Engineer: The target is Cx9C motif-containing protein 4, mitochondrial, from leotiomyceta, possibly just one domain of it: MAQSSPKNDVDAKPPCHPRACAIQDCLTRNNYNEAKCQDAVKALYECCNAFYERYGDDASTPSCPKPSLLRLKMKQQSEGK

The starting binder is an antibody Fv, numbered sequentially along each chain: VH: QVQLVQSGAEVKKPGSSVKVSCKASGGSIRFLGISWVRQAPGQGLEWMGWISAFLGETNYAQKFQGRVIITADESSNTAYMELNSLKSEDTAVYYCAKALNLFSSSSGSPSNKALDIWGQGTMVTVSS VL: DIVLTQTPLSLPVSLGDQASISCRSSQSLLDSNGNNYLHWYLQKPGQSPKLLIYKASNRFSGVPDRFSGSGSGTDFTLKISRVEAEDLGVYFCSQTLEGSPITFGAGTKLELK

Co-folded model of the target and the binder:
């Protein structure tokens, strides 16, 4: 019932806030074992990418990495070796 | 459990620089908000700044702007605080400390800034 | 910067006493969601500070229930219902209001008479 698409959360206040909350919930639940939280991180990156695509790189939200860092991390994630 | 272990005590001359390390274990520094707080002998606590490697953000207290550099190295899981142009007034114990949460959680814990885990402190003595 | 004023700066007690420490903020620490970004720490001699209370009234994990925090906006209180020897040290309030640098009160030294 509370499930939402990462891209739909661009309209949250602040933008992408539900995806940031999901990361914190996962870290707390798993005693900061980040390996168990990579799906939540991926979901935030998808939301943040959609946010910057809609509003441009000069926009900001406290939920998202800066644009250049976001793109670096998404590239590293897609190249996972 | 997340733990923060700091580098050892330092004795410095005025005008030099110091770089204190803060190594995290039990969790990746990437997802920790790390503040640096100092305490001169017999005095109170003074916030210097903080870093989030995940967000790519740093913030410095105005008093230290231009003299302090805070960084994080994900590969060594270590945060650093460098203080330049040291004066005798910079003699203090320097602490790193983890924010309670990087983000708000659905359980109602506040985002990032209350400091729940502290390193053991690093004494930096500046004397001629 | 947000100024936090603690009173008293020194609080002599006997073991078993109730103790009360005040923290006043130069501006409201209450956000639009009803959270007060005021926290309490204890620093025992020779140790790092330890978190006691966060968001005015929430006891951190492992903190005995004899510690309680109250207040809202600009006026906050930490109470210890029955002081024990392990409670001696310096108490700091701190604020983490969004958009402001973190600041601390000057500290209250809880010490034996």
């Amino acid at each position: 019932m509370a499930q939402s698409s990462p891209k739909n959360d661009v309209d949250a206040k602040p933008p992408c806030h539900p995806r940031a909350c999901a990361i914190q919930d996962c870290l707390t639940r798993n005693n900061y074992n980040e390996a168990k939280c990579q799906d939540a991180v991926k979901a935030l990156y998808e939301c943040c990418n959609a946010f910057y695509e809609r509003y441009g790189d000069d926009a900001s939200t406290p939920s998202c990495p800066k644009p250049s860092l976001l793109r670096l991390k998404m590239k590293q994630q897609s190249e996972g070796k | 459990q997340v733990q923060l272990v700091q580098s050892g005590a330092e004795v410095k001359k005025p005008g030099s620089s110091v770089k204190v390390s803060c190594k995290a274990s039990g969790g990746s520094i990437r997802f920790l908000g790390i503040s640096w707080v100092r305490q001169a002998p017999g005095q109170g606590l003074e916030w210097m700044g903080w870093i989030s490697a995940f967000l790519g953000e740093t913030n410095y207290a105005q008093k230290f702007q231009g003299r302090v550099i805070i960084t994080a190295d994900e590969s060594s899981n270590t945060a650093y605080m460098e203080l330049n142009s040291l004066k005798s007034e910079d003699t203090a114990v320097y602490y790193c400390a983890k924010a309670l949460n990087l983000f708000s959680s659905s359980s109602g814990s506040p985002s990032n800034k209350a400091l729940d885990i502290w390193g053991q402190g690093t004494m930096v003595t500046v004397s001629s | 910067d947000i100024v936090l004023t603690q009173t008293p700066l020194s609080l002599p007690v006997s073991l078993g006493d109730q103790a009360s420490i005040s923290c006043r903020s130069s501006q409201s620490l209450l956000d639009s969601n009803g959270n007060n970004y005021l926290h309490w720490y204890l620093q025992k001699p020779g140790q790092s500070p330890k978190l006691l209370i966060y968001k005015a009234s929430n006891r951190f994990s492992g903190v005995p229930d004899r510690f309680s925090g109250s207040g809202s906006g600009t006026d906050f209180t930490l109470k210890i219902s029955r002081v024990e020897a392990e409670d001696l040290g310096v108490y700091f309030c701190s604020q983490t209001l969004e958009g402001s640098p973190i600041t601390f009160g000057a500290g209250t030294k809880l010490e034996l008479k």

Where do they meet?

Analyst: On a mostly helical surface with adjoining loops. VH CDR-H1 sits by target Leu27, Tyr32, Glu34 and Val41, CDR-H2 by Leu44, Tyr45 and the loop around Pro65, and CDR-H3 by Ala20, Gln24 and Asp25. All structures and binding outcomes here are computed, not measured.

Engineer: What does VL G99S do?

Analyst: Predicted binding is essentially unchanged. This CDR-L3 position has no stable contact with the target as glycine or serine, so the starting design remains the current lead.

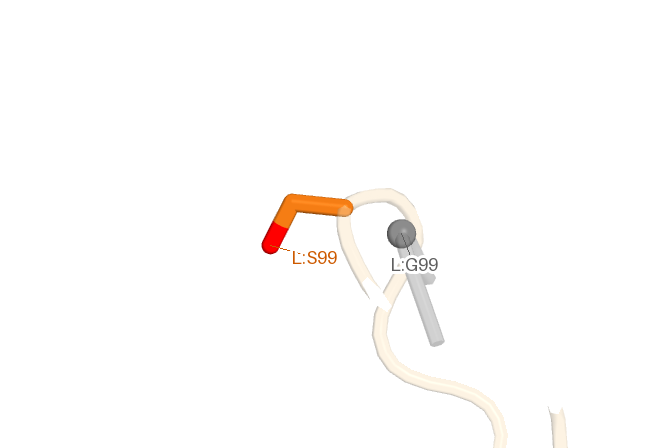
VL G99S, with no target residue near enough to draw; in the close-ups, old side chains are gray, new ones orange and target residues blue. The close-ups each come from a single predicted structure, whose polar contacts are dashed; the text follows the consensus of the predictions, so the two can differ.

Engineer: And VH S28Y with G56D?

Analyst: The pair scores far below the current lead. VH Tyr28 rests against target Glu34, as serine does. In CDR-H2, Gly56 only grazes target Lys66 and Leu69, whereas Asp56 packs against both and forms a backbone hydrogen bond with Lys66. These contacts don't explain the drop, and neither edit can be singled out.

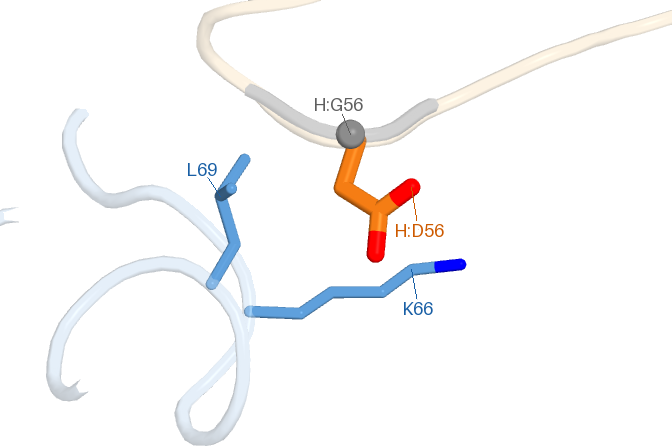
VH G56D beside target Lys66 and Leu69.

Engineer: What about VH F31K plus S106K?

Analyst: Predicted binding is sharply reduced, and the variant cannot be placed reliably on the target. In the current lead, VH Phe31 lies against target Leu27, Glu34 and Val41, while VH Ser106 hydrogen-bonds to target Asp25. A charged lysine plausibly suits the largely hydrophobic Phe31 site poorly, but either edit could be responsible.

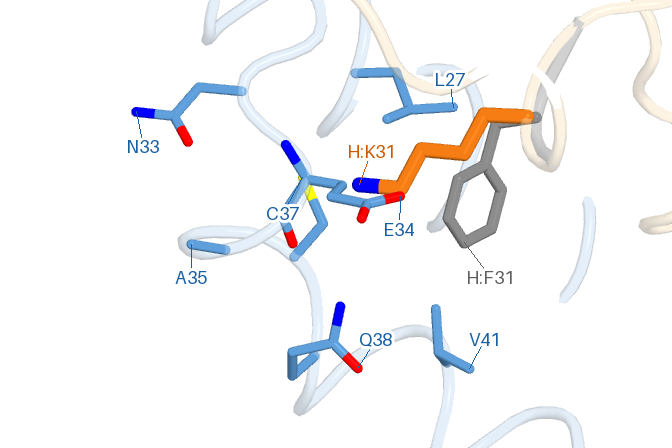
VH F31K, with the variant laid onto the earlier design's pose, among target residues including Leu27, Glu34 and Val41.

Engineer: How does VH F103K with S106N fare?

Analyst: It is predicted to impair binding. VH Phe103 packs against target Ala20 and Gln24, but Lys103 merely brushes Asp25. VH Asn106 bonds to the backbone of target Pro62 instead of Asp25. The pose shifts, gaining contacts through VH Arg30 and Ser107 while losing packing on target Tyr32 and Val41. Lost hydrophobic contact may outweigh the gains.

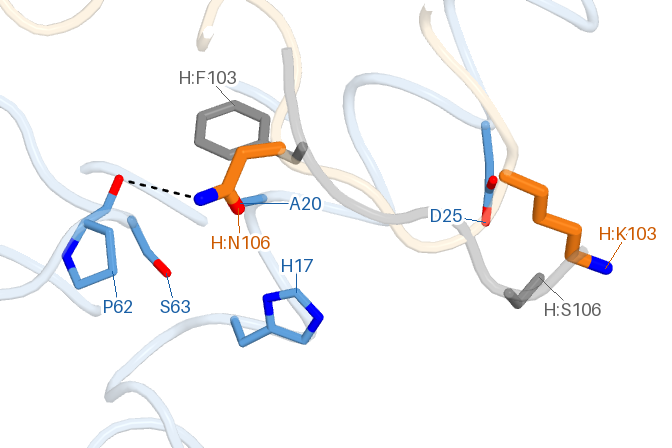
VH F103K and S106N, with the old binder laid onto the new pose, near target His17, Ala20, Asp25, Pro62 and Ser63.

Engineer: What happens with VH L102R and S105G?

Analyst: Predicted binding is reduced. VH Arg102 keeps leucine's backbone hydrogen bond to target Gln24, and position 105 stays marginal, skimming target His17 rather than Gln24 and Asp25. However, VH Ser106 loses its bonds to target Asp25, and VH Lys98 leaves target Tyr32. Either edit might unsettle CDR-H3.

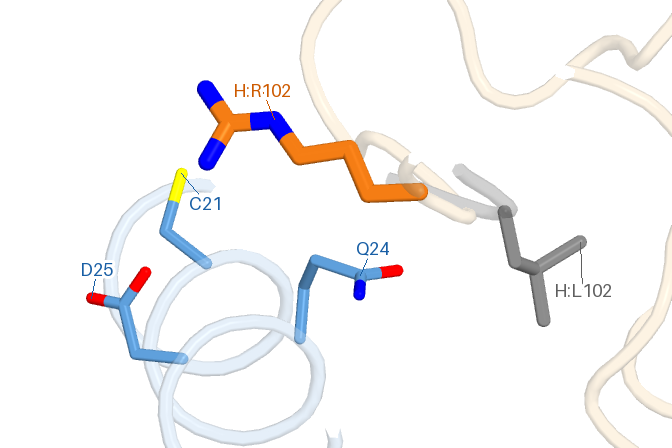
VH L102R near target Cys21, Gln24 and Asp25.

Engineer: And VH R30E together with S104V?

Analyst: That is predicted to improve binding, and it becomes the current lead. VH Arg30 hydrogen-bonds to target Tyr45 but sits near the like-charged Lys73. Glu30 forms a salt bridge with that lysine, as VH framework Glu74 already does. VH Ser104 and Val104 both touch the target only lightly.

VH Lys98 also gains a hydrogen bond to target Tyr32, while VH Phe103 and Ser106 lose theirs to Gln24 and Asp25. Turning repulsion into attraction is a plausible cause, though the edits aren't separated.

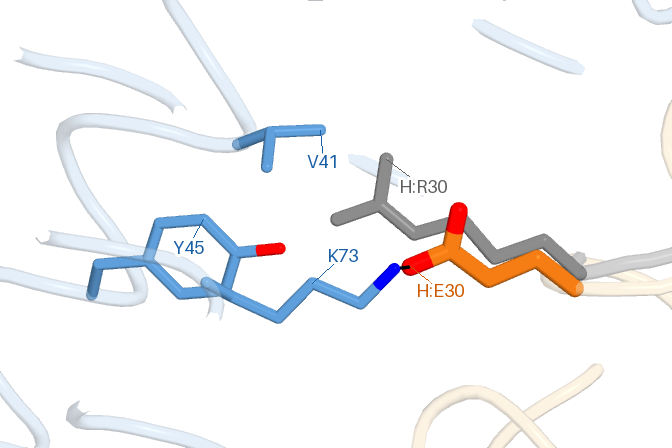
VH R30E beside target Val41, Tyr45 and Lys73.

Engineer: What does VH L55D do on that background?

Analyst: It is computed to be strongly unfavorable. VH Leu55 packs against target Cys64, whereas Asp55 hardly reaches Pro65 and Leu69. VH Phe54 also comes off target Tyr45, and the Lys98 bond to target Tyr32 disappears, although VH Glu30 gains contacts. Aspartate is costly to remove from water and probably cannot replace leucine's nonpolar surface.

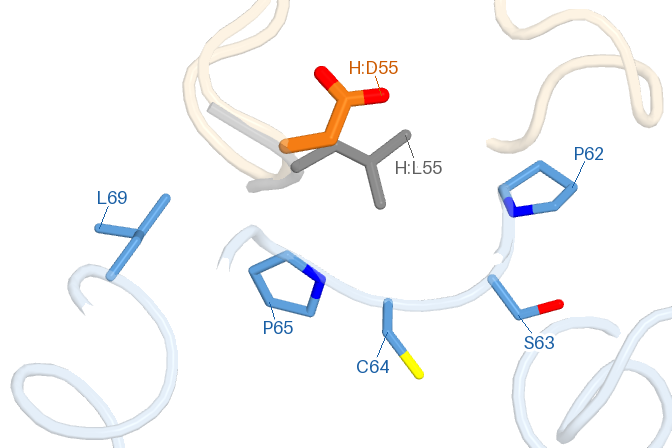
VH L55D near target Pro62, Ser63, Cys64, Pro65 and Leu69.

Engineer: How about VH G27F with V104I?

Analyst: The variant scores far below the current lead. Both larger side chains gain packing: VH Phe27 on target Leu27, Tyr32 and Glu34, and VH Ile104 on target Cys21. Yet VH Val2, Leu32 and Lys98 all lose contacts with target Tyr32. The new ring, where glycine scarcely touches the target, may displace them.

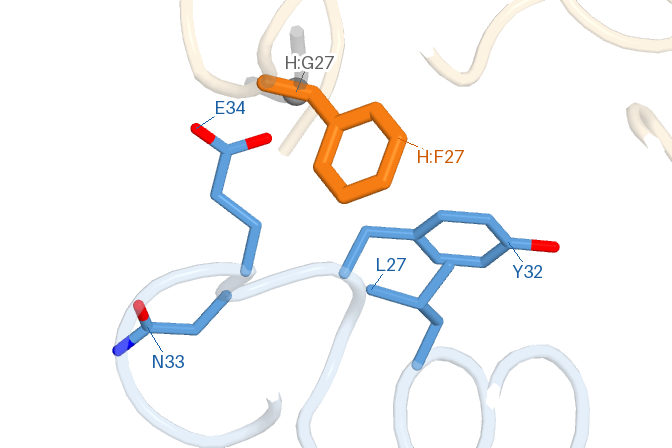
VH G27F beside target Leu27, Tyr32, Asn33 and Glu34.

Engineer: What about VH E57R?

Analyst: Predicted binding is improved, and the edit is carried forward. In CDR-H2, Glu57 has no lasting target contact, while Arg57 hydrogen-bonds to the backbone of target Thr61 and Cys64. Arginine's length and hydrogen-bond donors likely let it reach loop carbonyls that glutamate cannot pair with.

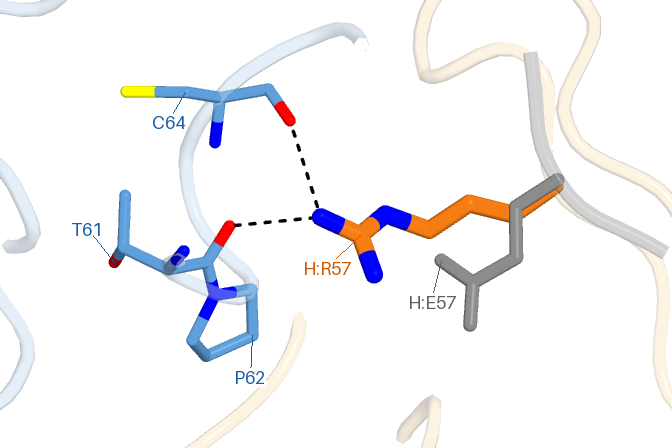
VH E57R with target Thr61, Pro62 and Cys64.

Engineer: And VH S28D?

Analyst: It is predicted to impair binding. Like serine, VH Asp28 packs against target Glu34, and it adds a backbone hydrogen bond. But it also brings negative charges together, and the repulsion probably costs more than the bond provides.

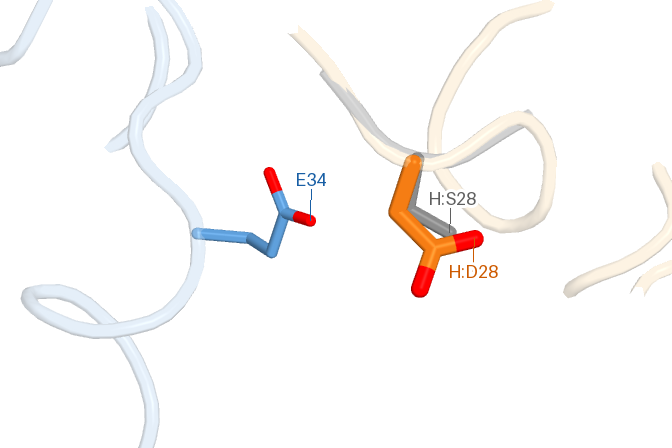
VH S28D next to target Glu34.

Engineer: Where does VH F103N land?

Analyst: Below the current lead. VH Phe103 covers target Ala20, Ile23 and Gln24, while Asn103 retains only Ala20. VH Phe54 meanwhile trades target Pro65 for Ile23. A small polar side chain seems to cover this helix face too poorly.

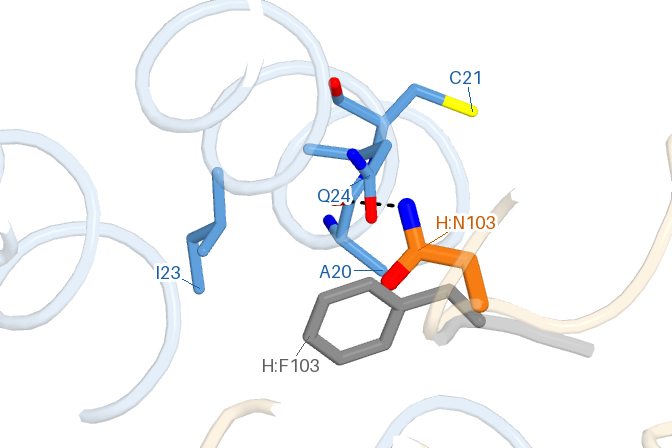
VH F103N with target Ala20, Cys21, Ile23 and Gln24.

Engineer: What comes of VH F31V?

Analyst: Predicted binding is reduced. VH Val31 keeps target Leu27 and Glu34 but falls short of Val41. VH Ser28 gains a hydrogen bond to Glu34, while VH Glu30 ends up near that same negative charge. Hydrophobicity alone appears insufficient, with the ring's reach also mattering.

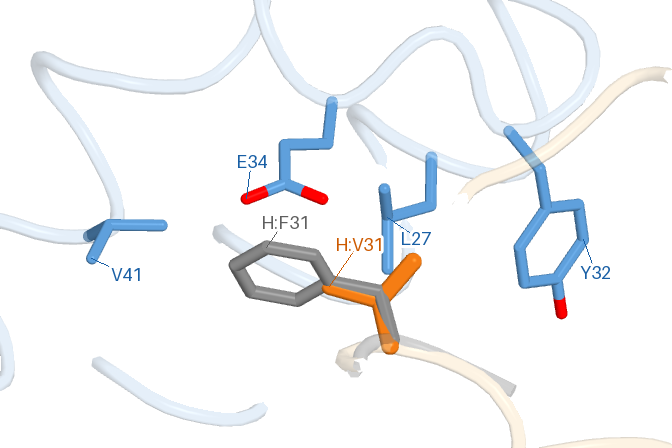
VH F31V with target Leu27, Tyr32, Glu34 and Val41.

Engineer: And VH S52N combined with F103L?

Analyst: The pair is computed to be favorable and becomes the current lead. VH position 52 has no persistent target contact either way. VH Leu103 keeps the packing on target Ala20 and Ile23, and forms a backbone hydrogen bond with Gln24 in place of packing against it.

VH Ser28 gains a backbone bond to target Glu34, VH Arg57 bonds to the backbone of target Pro62, and VH Phe54 moves from target Pro65 to Ile23. Target Tyr32 loses its VH Val2 contact and Lys98 hydrogen bond. Leucine may seat the loop better, but an indirect contribution from Asn52 remains possible.

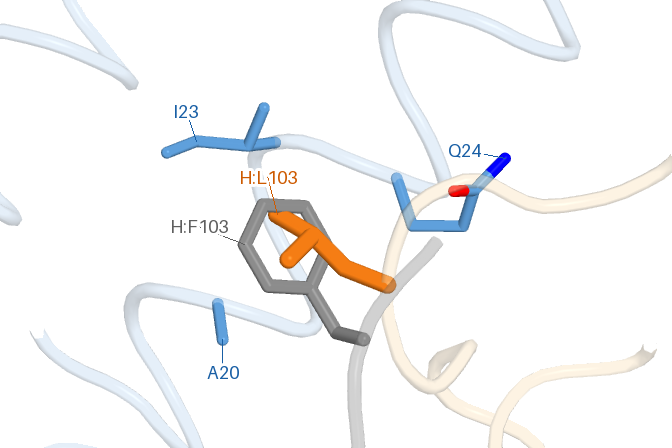
VH F103L with target Ala20, Ile23 and Gln24.

Engineer: What does VH L102R do by itself?

Analyst: It is predicted to impair binding severely. In the current lead, VH Leu102 packs against target Leu27 and makes a backbone hydrogen bond with Gln24. Arg102 does neither, only glancing off target His17, Cys21 and Gln24. VH Leu103 leaves target Ala20, VH Val104 shifts from target His17 to Ala20, and VH Arg57 releases target Pro62. Together with the earlier Arg102 variant, this suggests that a long, charged side chain here disrupts the seating of CDR-H3.

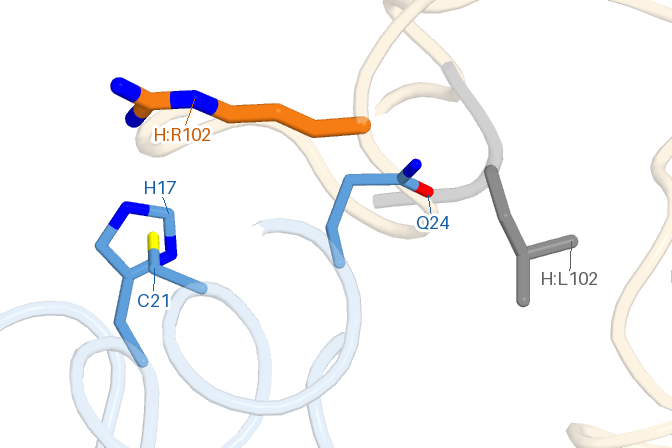
VH L102R, with the old binder laid onto the new pose, near target His17, Cys21 and Gln24.

Engineer: How does VH S106T compare?

Analyst: Predicted binding is about the same, so serine stays. In the current lead, VH Ser106 again bonds to target Asp25 through both side chain and backbone. Threonine keeps the side-chain bond, loses the backbone one and adds packing on target Cys21, apparently an even trade.

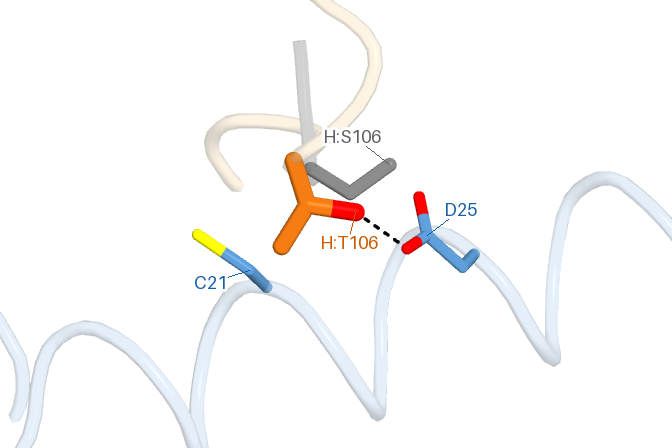
VH S106T beside target Cys21 and Asp25.

Engineer: And VH V104I alone?

Analyst: It scores level with the current lead and is not kept. Valine and isoleucine both rest on target His17. That points to G27F as the likelier cause of the earlier pair's drop, although the background differs.

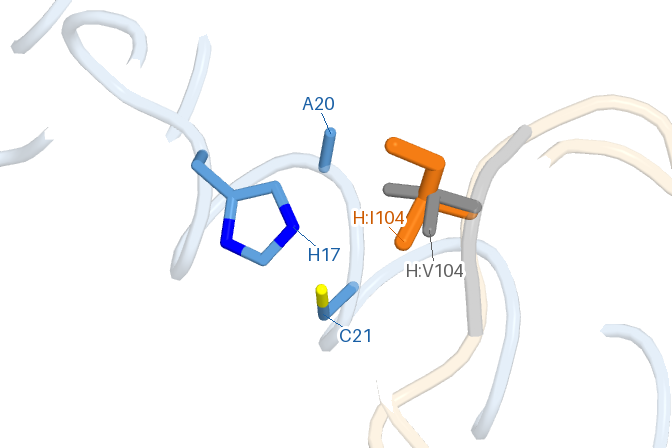
VH V104I with target His17, Ala20 and Cys21.

Engineer: Which design is best overall?

Analyst: The one carrying VH R30E, S52N, E57R, F103L and S104V, with VL unchanged. It scores far above the start, and its interface is predicted with confidence: VH: QVQLVQSGAEVKKPGSSVKVSCKASGGSIEFLGISWVRQAPGQGLEWMGWINAFLGRTNYAQKFQGRVIITADESSNTAYMELNSLKSEDTAVYYCAKALNLLVSSSGSPSNKALDIWGQGTMVTVSS VL: DIVLTQTPLSLPVSLGDQASISCRSSQSLLDSNGNNYLHWYLQKPGQSPKLLIYKASNRFSGVPDRFSGSGSGTDFTLKISRVEAEDLGVYFCSQTLEGSPITFGAGTKLELK

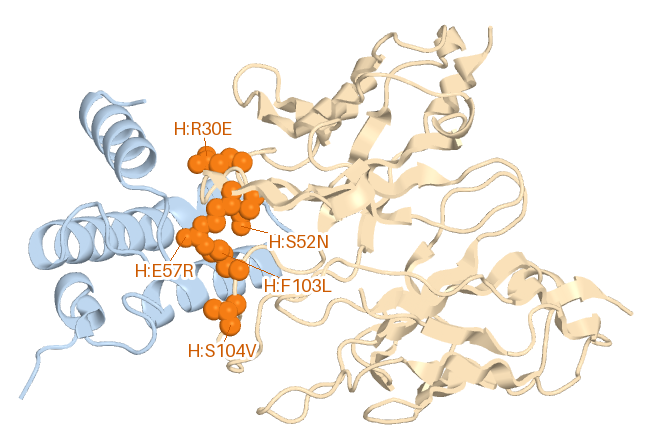
The whole final complex, with the target pale blue, the binder pale orange and side chains that differ from the start as orange spheres.

Engineer: So what does this target want from a binder?

Analyst: The predictions favor hydrophobic VH side chains at the core: a ring at 31 spanning target Leu27 to Val41, Phe54 on target Ile23, Leu44 and Tyr45, and leucine at 55 on target Cys64 and Pro65. CDR-H3 fares best with Leu102 and Leu103 covering target Leu27, Ala20 and Ile23, their backbones bonded to Gln24.

Around that core, they favor VH Glu30 alongside Glu74 facing target Lys73, VH Arg57 reaching the target backbone from Thr61 to Cys64, and VH Leu32 and Lys98 against target Tyr32. Valine or isoleucine serves at VH 104, and serine or threonine at VH 106.

They disfavor charged or polar replacements for the core hydrophobic residues, a smaller side chain at VH 31, and an acid at VH 28 beside target Glu34. Bulky rings at VH 27 or 28 also look risky, though both appear only in paired edits.